Variants of a minibinder against a bacterial RES domain-containing protein

The target is a bacterial RES domain-containing protein: MENVDYTSTFITVAPDTAAVAGVEPVGSTVAATTFSLIASAPYALRSSDVIFRVWAGRHGVSADSLDEWASFYATPRACLRSSDLGKRYGWGIHADADGRLAVYAVGSSEYAALAAGTAPDGSAVTVKAAMRDSRR

The starting binder is: QDEEIFVVTYEGFSFYYSQSEDDYYVVAYDKNGKKVGAYPVMKENLEAFLKSPEALYENFIDGDFGEEYLAEQ

Co-folded model of the target and the binder:
């Protein structure tokens, strides 16, 4: 567990987002890679796993290296509230009680329940917004 | 609306405290004063960020907006 990990938390889209639906990011961008890691295997990875794997792939580092993991998290890291998924692409990010992530499109019924504080299993969820896009 | 409290500028990054979120964030500015990126800074990480210009830059350049920034240079 790293300090970027959330538990029982739903990160809503940014308050100033123009997105009204989930838009799948395209290409090999940070957002597209982040989306692919979470969406391809819901509730498999924690925030720390996603952040490290995106970085590792972009720097030619093995995602399985424990030494590179330790070195990476020896310095402070920005959390997923900074992600364009919530700021621009219309995706909420749910972390379950074990910190494992899934994405939900703004406008979906699943998103609405989570944003109201209820996880798919009926448990309570802390709600936090993605960072405002106007901050940049 | 949130009250944004300026904290300090260090190595081209301006730190702010958000009263509504009870947490920090940093904004990167280019030499013309244009915002080119921003990310949250957890309260427990603040001191480490203020001692590491490398970590500040890495989080900016490896984040969602770093690609856009590099393409514009």
């Amino acid at each position: 567990m790293e300090n970027v990990d959330y538990t029982s938390t739903f990160i809503t889209v940014a308050p100033d987002t123009a997105a009204v639906a989930g838009v799948e990011p395209v290409g090999s961008t940070v957002a597209a890679t982040t989306f692919s890691l979470i969406a391809s295997a819901p509730y498999a990875l924690r925030s720390s796993d996603v952040i490290f794997r995106v970085w590792a792939g972009r720097h030619g580092v093995s995602a399985d290296s424990l030494d590179e993991w330790a070195s990476f998290y020896a310095t402070p890291r920005a959390c997923l509230r900074s992600s364009d998924l919530g700021k621009r692409y219309g995706w909420g990010i749910h972390a379950d009680a074990d910190g494992r992530l899934a994405v939900y499109a703004v406008g979906s019924s699943e998103y609405a329940a989570l944003a109201a504080g209820t996880a798919p299993d009926g448990s309570a969820v802390t709600v936090k917004a993605a960072m405002r896009d106007s901050r940049r | 609306q949130d009250e944004e409290i300026f904290v300090v500028t260090y190595e081209g990054f301006s730190f702010y405290y958000s009263q509504s979120e009870d947490d920090y964030y940093v904004v990167a500015y280019d030499k013309n004063g244009k915002k080119v990126g921003a990310y949250p800074v957890m309260k427990e990480n603040l001191e480490a960020f203020l001692k590491s210009p490398e970590a500040l830059y890495e989080n900016f350049i490896d984040g969602d907006f770093g690609e856009e920034y590099l393409a514009e240079q």

All structures and binding effects described here are computed predictions, and none comes from an experiment.

Candidate 1 changes binder Ala48 to Tyr and Asp64 to Ser. Ala48 rests on target Pro76, while Asp64, in the binder's third helix, touches target Val30, Ser83 and Asp84 and hydrogen-bonds to the Asp84 backbone. The candidate is predicted to bind far worse, so the starting design remains the parent, the best design so far. Tyr48 adds target Thr75, but Ser64 only grazes Val30 and the binder shifts. Serine may be too short to anchor this helix.

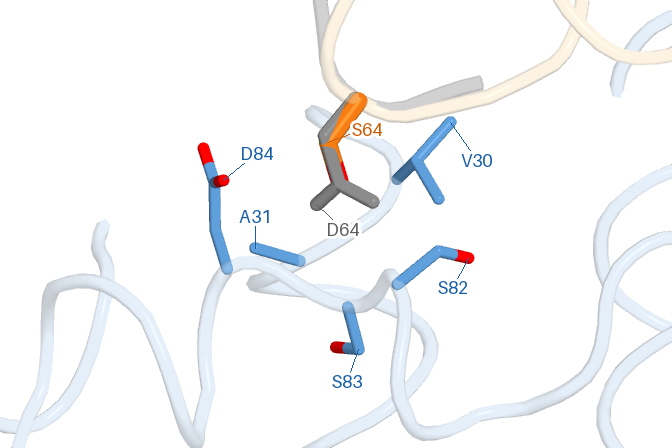
Binder Asp64 to Ser near target Val30, Ser83 and Asp84, with the old side chain gray, the new one orange and target residues blue. Here and below, any dashes link polar atoms that lie close in one sampled model; only those that persist from model to model count as bonds in the text.

Candidate 2 pairs Asp64 to Ser with Glu4 to Asp, shortening a loop residue that forms salt bridges with target Arg132 and Arg135. The modelled interaction gets far weaker. The binder cannot be placed reliably, so there are no contacts to interpret. Ser64, shared with the previous candidate, is the likelier cause, though it is not tested alone.

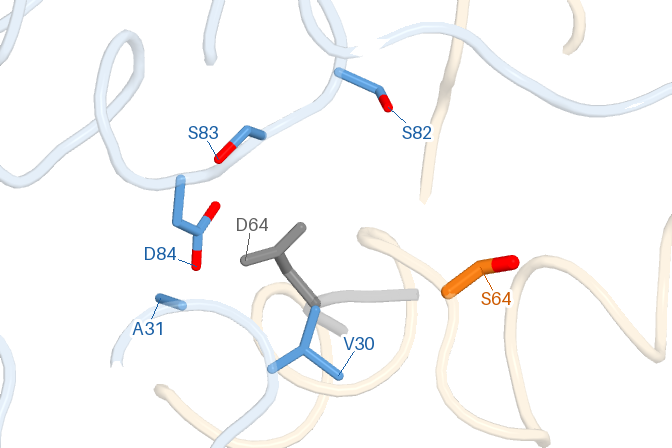
Binder Asp64 to Ser, laid onto the parent's pose, near target Val30, Ser83 and Asp84.

Candidate 3 changes Pro40 to Phe in the fourth strand and Phe49 to Tyr in the first helix. Pro40 lies against target Cys79, Arg81, Ser82 and Met131, and Phe49 against target Pro76. This candidate is predicted to bind better and becomes the parent. Phe40 touches Arg81 and Met131, and its backbone hydrogen-bonds to Ser82, while Tyr49 bonds to the target backbone from Pro76 to Ala78. Either new donor could help: the backbone NH that proline lacks, or the tyrosine hydroxyl.

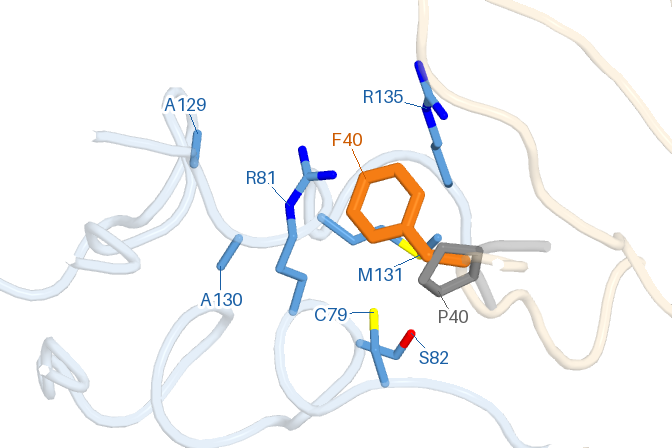
Binder Pro40 to Phe among target Cys79, Arg81, Ser82 and Met131.

Candidate 4 changes Ser18 to Ala, at a second-strand site with no lasting target contact, and Phe40 to Asp, removing the ring beside target Arg81 and Met131. It is more likely to bind, by the model, and both changes carry forward. Ala18 stays out of contact, while Asp40 hydrogen-bonds to target Ser82 and the Cys79 backbone. These polar contacts plausibly explain the gain.

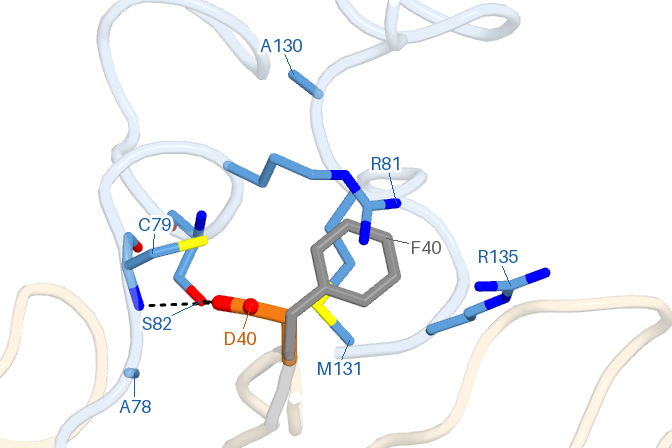
Binder Phe40 to Asp beside target Cys79, Arg81 and Ser82.

Candidate 5 changes Lys35 to Arg, in a loop touching target Arg136, and Asp40 to Phe, replacing the partner of target Cys79 and Ser82. Predicted binding is weaker, and the parent stays. Arg35 adds a bond to the backbone of target Arg135, and Phe40 trades the aspartate's side-chain bonds for packing. That trade may be the cost, although binder Met42 also loses target Asn3 and Val4.

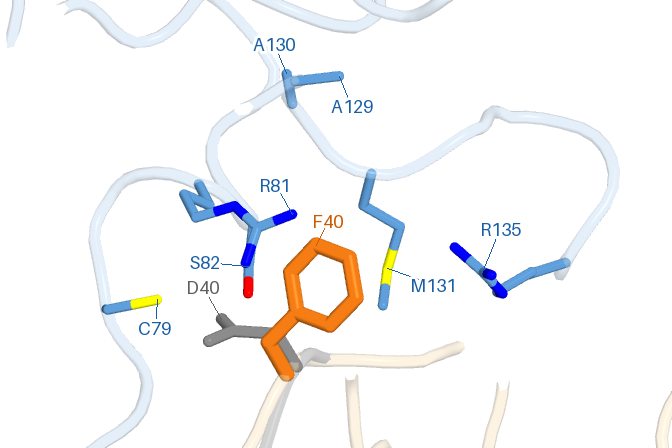
Binder Asp40 to Phe near target Arg81, Ser82 and Met131.

Candidate 6 combines Asp40 to Phe, Tyr49 to Met and Phe65 to Asp. Asp40 bonds to target Cys79 and Ser82, Tyr49 to target Pro76 and Ala78, and Phe65, in the third helix, leans on target Lys87 and Arg136. The modelled interaction gets stronger, making this the new parent. Phe40 pairs backbone to backbone with Cys79, Met49 covers target Pro76 and Arg77, and Asp65 forms a salt bridge with Lys87. An acid probably suits this basic patch better than a ring, despite nearby target Asp84, but the three effects cannot be separated.

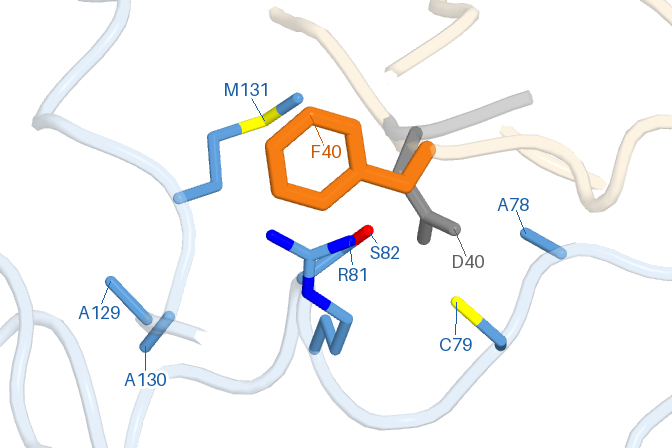
Binder Asp40 to Phe with target Ala78, Cys79, Arg81, Ser82 and Met131.

Candidate 7 changes Tyr39 to Met, Met42 to Tyr and Ala55 to Met. On the target, strand residue Tyr39 touches Ala78, loop residue Met42 touches Val4, Tyr6 and Cys79, and second-helix Ala55 touches Pro76. The candidate is predicted to bind far more weakly and is dropped. All three replacements make contact, with Tyr42 hydrogen-bonding to Tyr6, but binder Phe40 loses its bond to Cys79. Extra bulk at 42 or 55 may disturb a close fit.

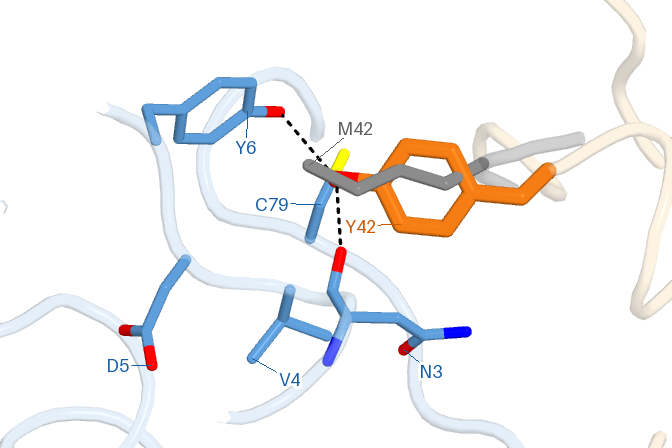
Binder Met42 to Tyr beside target Asn3, Val4, Tyr6 and Cys79.

Candidate 8 changes Phe40 to Ala, Asp64 to Glu and Glu67 to Ser. Phe40 lies on target Arg81 and Met131, Asp64 sits by target Val30 and Asp84, and Glu67 forms a salt bridge with target Arg58. Predicted binding is about the same, so the parent stays. Ala40 keeps the backbone bonds to target Cys79 and Ser82, suggesting that the ring is dispensable. Glu64 bonds to the backbones of target Ala31 and Asp84, and Ser67 hydrogen-bonds to Arg58. Gains and losses could also be cancelling.

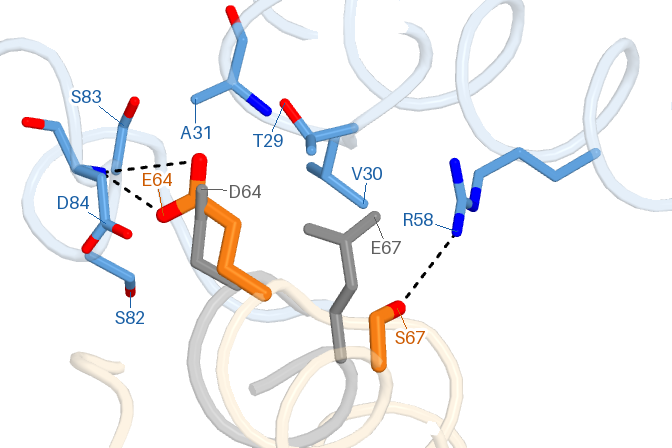
Binder Asp64 to Glu and Glu67 to Ser near target Val30, Ala31, Arg58 and Asp84.

Candidate 9 changes Lys35 to Ser, Asp62 to Thr and Asp64 to Met. Lys35 now touches target Ser134, Asp62 rests on target Trp55, and Asp64 meets target Val30, Ser83 and Asp84. By the model, this candidate is less likely to bind, and it is set aside. Ser35 bonds to the Ser134 backbone and Met64 keeps the aspartate's neighbors, but Thr62 leaves Trp55. That loss, or the removal of two acids, may be responsible.

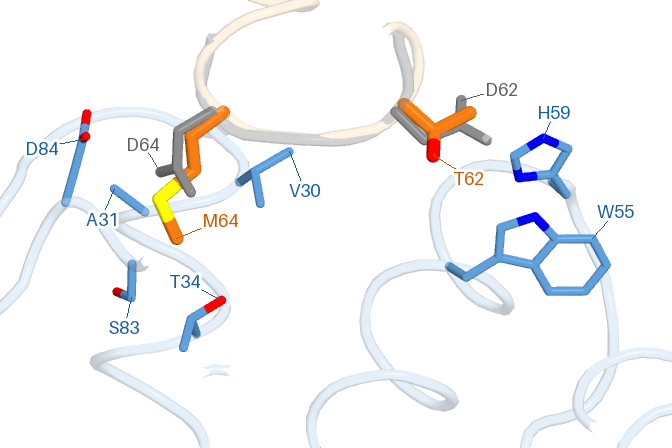
Binder Asp64 to Met and Asp62 to Thr near target Val30, Trp55 and Asp84.

Candidate 10 changes Asp23 to Trp and Glu44 to Asn. Asp23, in the third strand, forms a salt bridge with target Arg81, while Glu44 only brushes target Asn3. The pair is predicted to bind worse and is not kept. Asn44 remains marginal and Trp23 hardly reaches Arg81, so the missing charge pair is the likely cause.

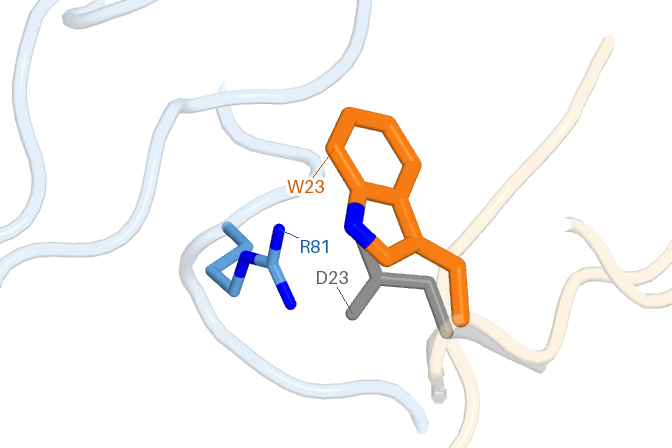
Binder Asp23 to Trp beside target Arg81.

Candidate 11 changes Ser20 to Asp and Glu21 to Lys, where the second strand runs into a loop and neither residue holds a target contact. The modelled interaction is essentially unchanged, and the parent stays. Neither replacement engages the target, which probably explains why even a charge reversal is tolerated.

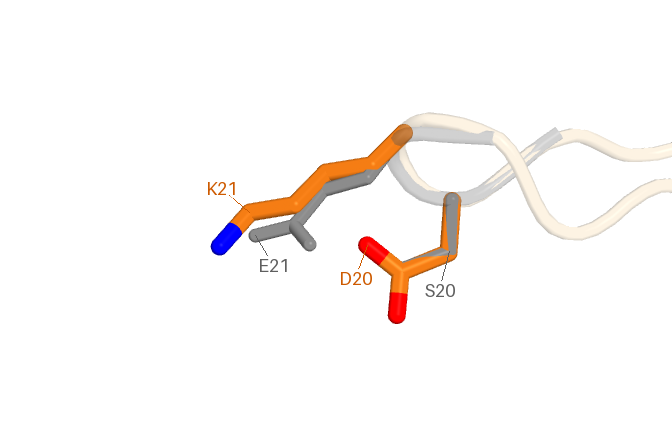
Binder Ser20 to Asp and Glu21 to Lys, with no target residue close enough to draw.

Candidate 12 changes Asn45 to Leu and Glu67 to Thr. Asn45, in the first helix, hydrogen-bonds to target Asn3, and Glu67 engages target Thr29, Val30 and Arg58. It is predicted to bind about as well as the parent, which is retained. Leu45 lies against target Asn3 and Pro76, and Thr67 against Val30. The lost polar bonds may be worth little in competition with water, or the new packing may offset them.

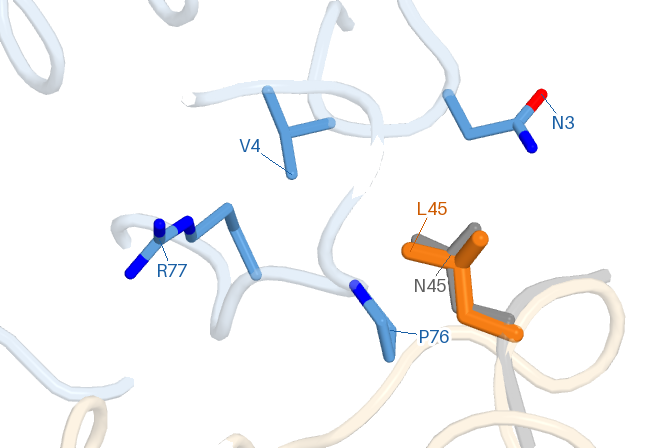
Binder Asn45 to Leu near target Asn3 and Pro76.

Candidate 13 changes Lys35 to Leu, Val36 to Tyr and Asp64 to His. Lys35 touches target Ser134, the Val36 backbone bonds to target Arg135, and Asp64 sits against target Val30, Ser83 and Asp84. The model makes binding far less likely, so none carries forward. Leu35 makes only faint contact, Tyr36 has no stable partner, and His64 bonds to Asp84 but loses Val30 and Ser83. Loosening both the strand and the helix could explain the large drop.

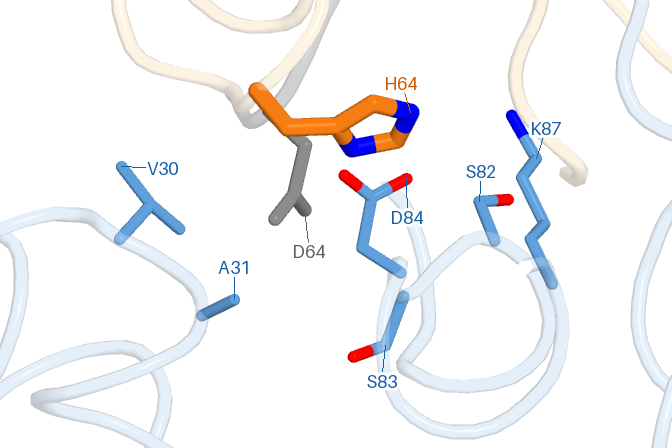
Binder Asp64 to His near target Val30, Ser83, Asp84 and Lys87.

Candidate 14 changes Tyr25 to Ile, at a third-strand site on target Met131, and Met49 to Val, over target Pro76 and Arg77. Predicted binding holds about level, and the parent stays. Ile25 keeps Met131 and Val49 keeps Pro76, while binder Asp22 gains salt bridges to target Arg81 and Lys128. Smaller hydrophobic side chains seem adequate, perhaps helped by those bridges.

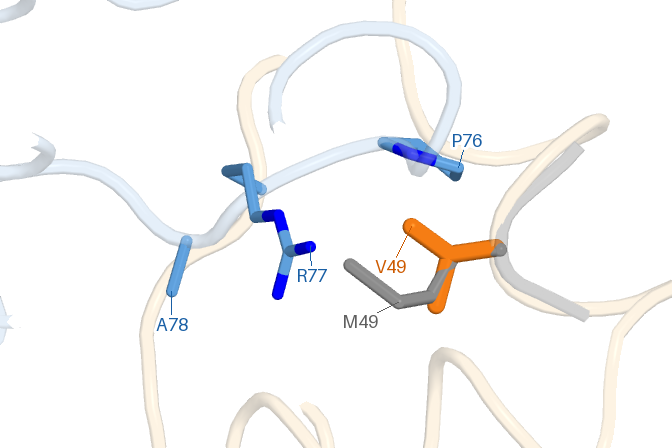
Binder Met49 to Val beside target Pro76, Arg77 and Ala78.

Candidate 15 changes Val36 to Asn and Gly37 to Gln in the fourth strand. Val36 bonds through its backbone to target Arg135, and Gly37 skims target Ser134. The modelled interaction gets weaker, and both changes are dropped. Gln37 gains target Met131 and a backbone bond to Ser134, but binder Ala38 loses those same contacts and Asn36 loses the Arg135 bond. The strand probably sits less well against the target's tail.

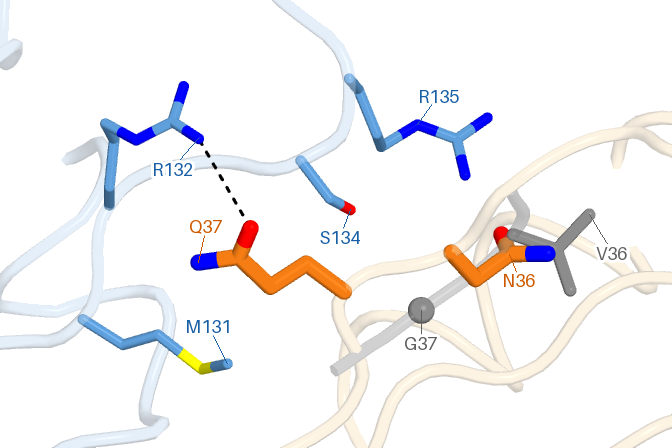
Binder Gly37 to Gln and Val36 to Asn near target Met131, Ser134 and Arg135.

Candidate 16 changes Phe6 to Tyr, Tyr39 to Phe and Ala48 to Gly. Phe6, in the first strand, has no regular target partner, Tyr39 touches target Ala78, and Ala48 touches target Pro76. The model sees little difference in binding, and the parent stands. Tyr6 stays out of contact and Phe39 keeps Ala78, so the hydroxyl at 39 appears unnecessary. Gly48 and binder Ala55 lose packing with Pro76, and the contacts do not explain why that is tolerated.

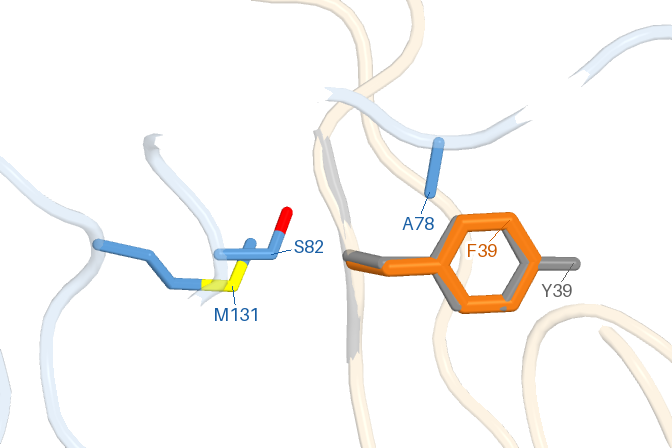
Binder Tyr39 to Phe near target Ala78, Ser82 and Met131.

The best design overall is candidate 6, which is predicted to bind far more tightly than the start. It carries Ser18 to Ala, Pro40 to Phe, Phe49 to Met and Phe65 to Asp: QDEEIFVVTYEGFSFYYAQSEDDYYVVAYDKNGKKVGAYFVMKENLEAMLKSPEALYENFIDGDDGEEYLAEQ

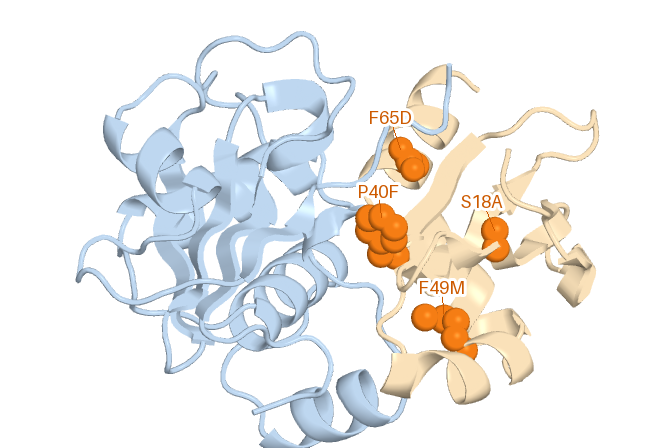
The whole final complex, with the target pale blue, the binder pale orange and side chains that differ from the start as orange spheres.

The predictions favor a binder whose fourth strand offers backbone hydrogen bonds to target Cys79, Ser82, Ser134 and Arg135. Since every candidate combines changes, preferences at single positions are inferences. Binder position 40 accepts Phe, Asp or Ala, all of which have the backbone NH missing from proline, while Val36 and Gly37 are best preserved. Hydrophobic side chains suit binder position 49 against target Pro76, position 25 against target Met131 and position 39 against target Ala78.

The predictions also favor acids at binder position 23, facing target Arg81, at 65, facing target Lys87, and at 64, where Asp or Glu fits against target Val30, Ser83 and Asp84. Binder positions 20, 21, 45 and 67 appear tolerant. The changes to avoid are Ser, Met or His at 64, loss of the acid at 23 and possibly 62, and probably added bulk at 42, 48 or 55.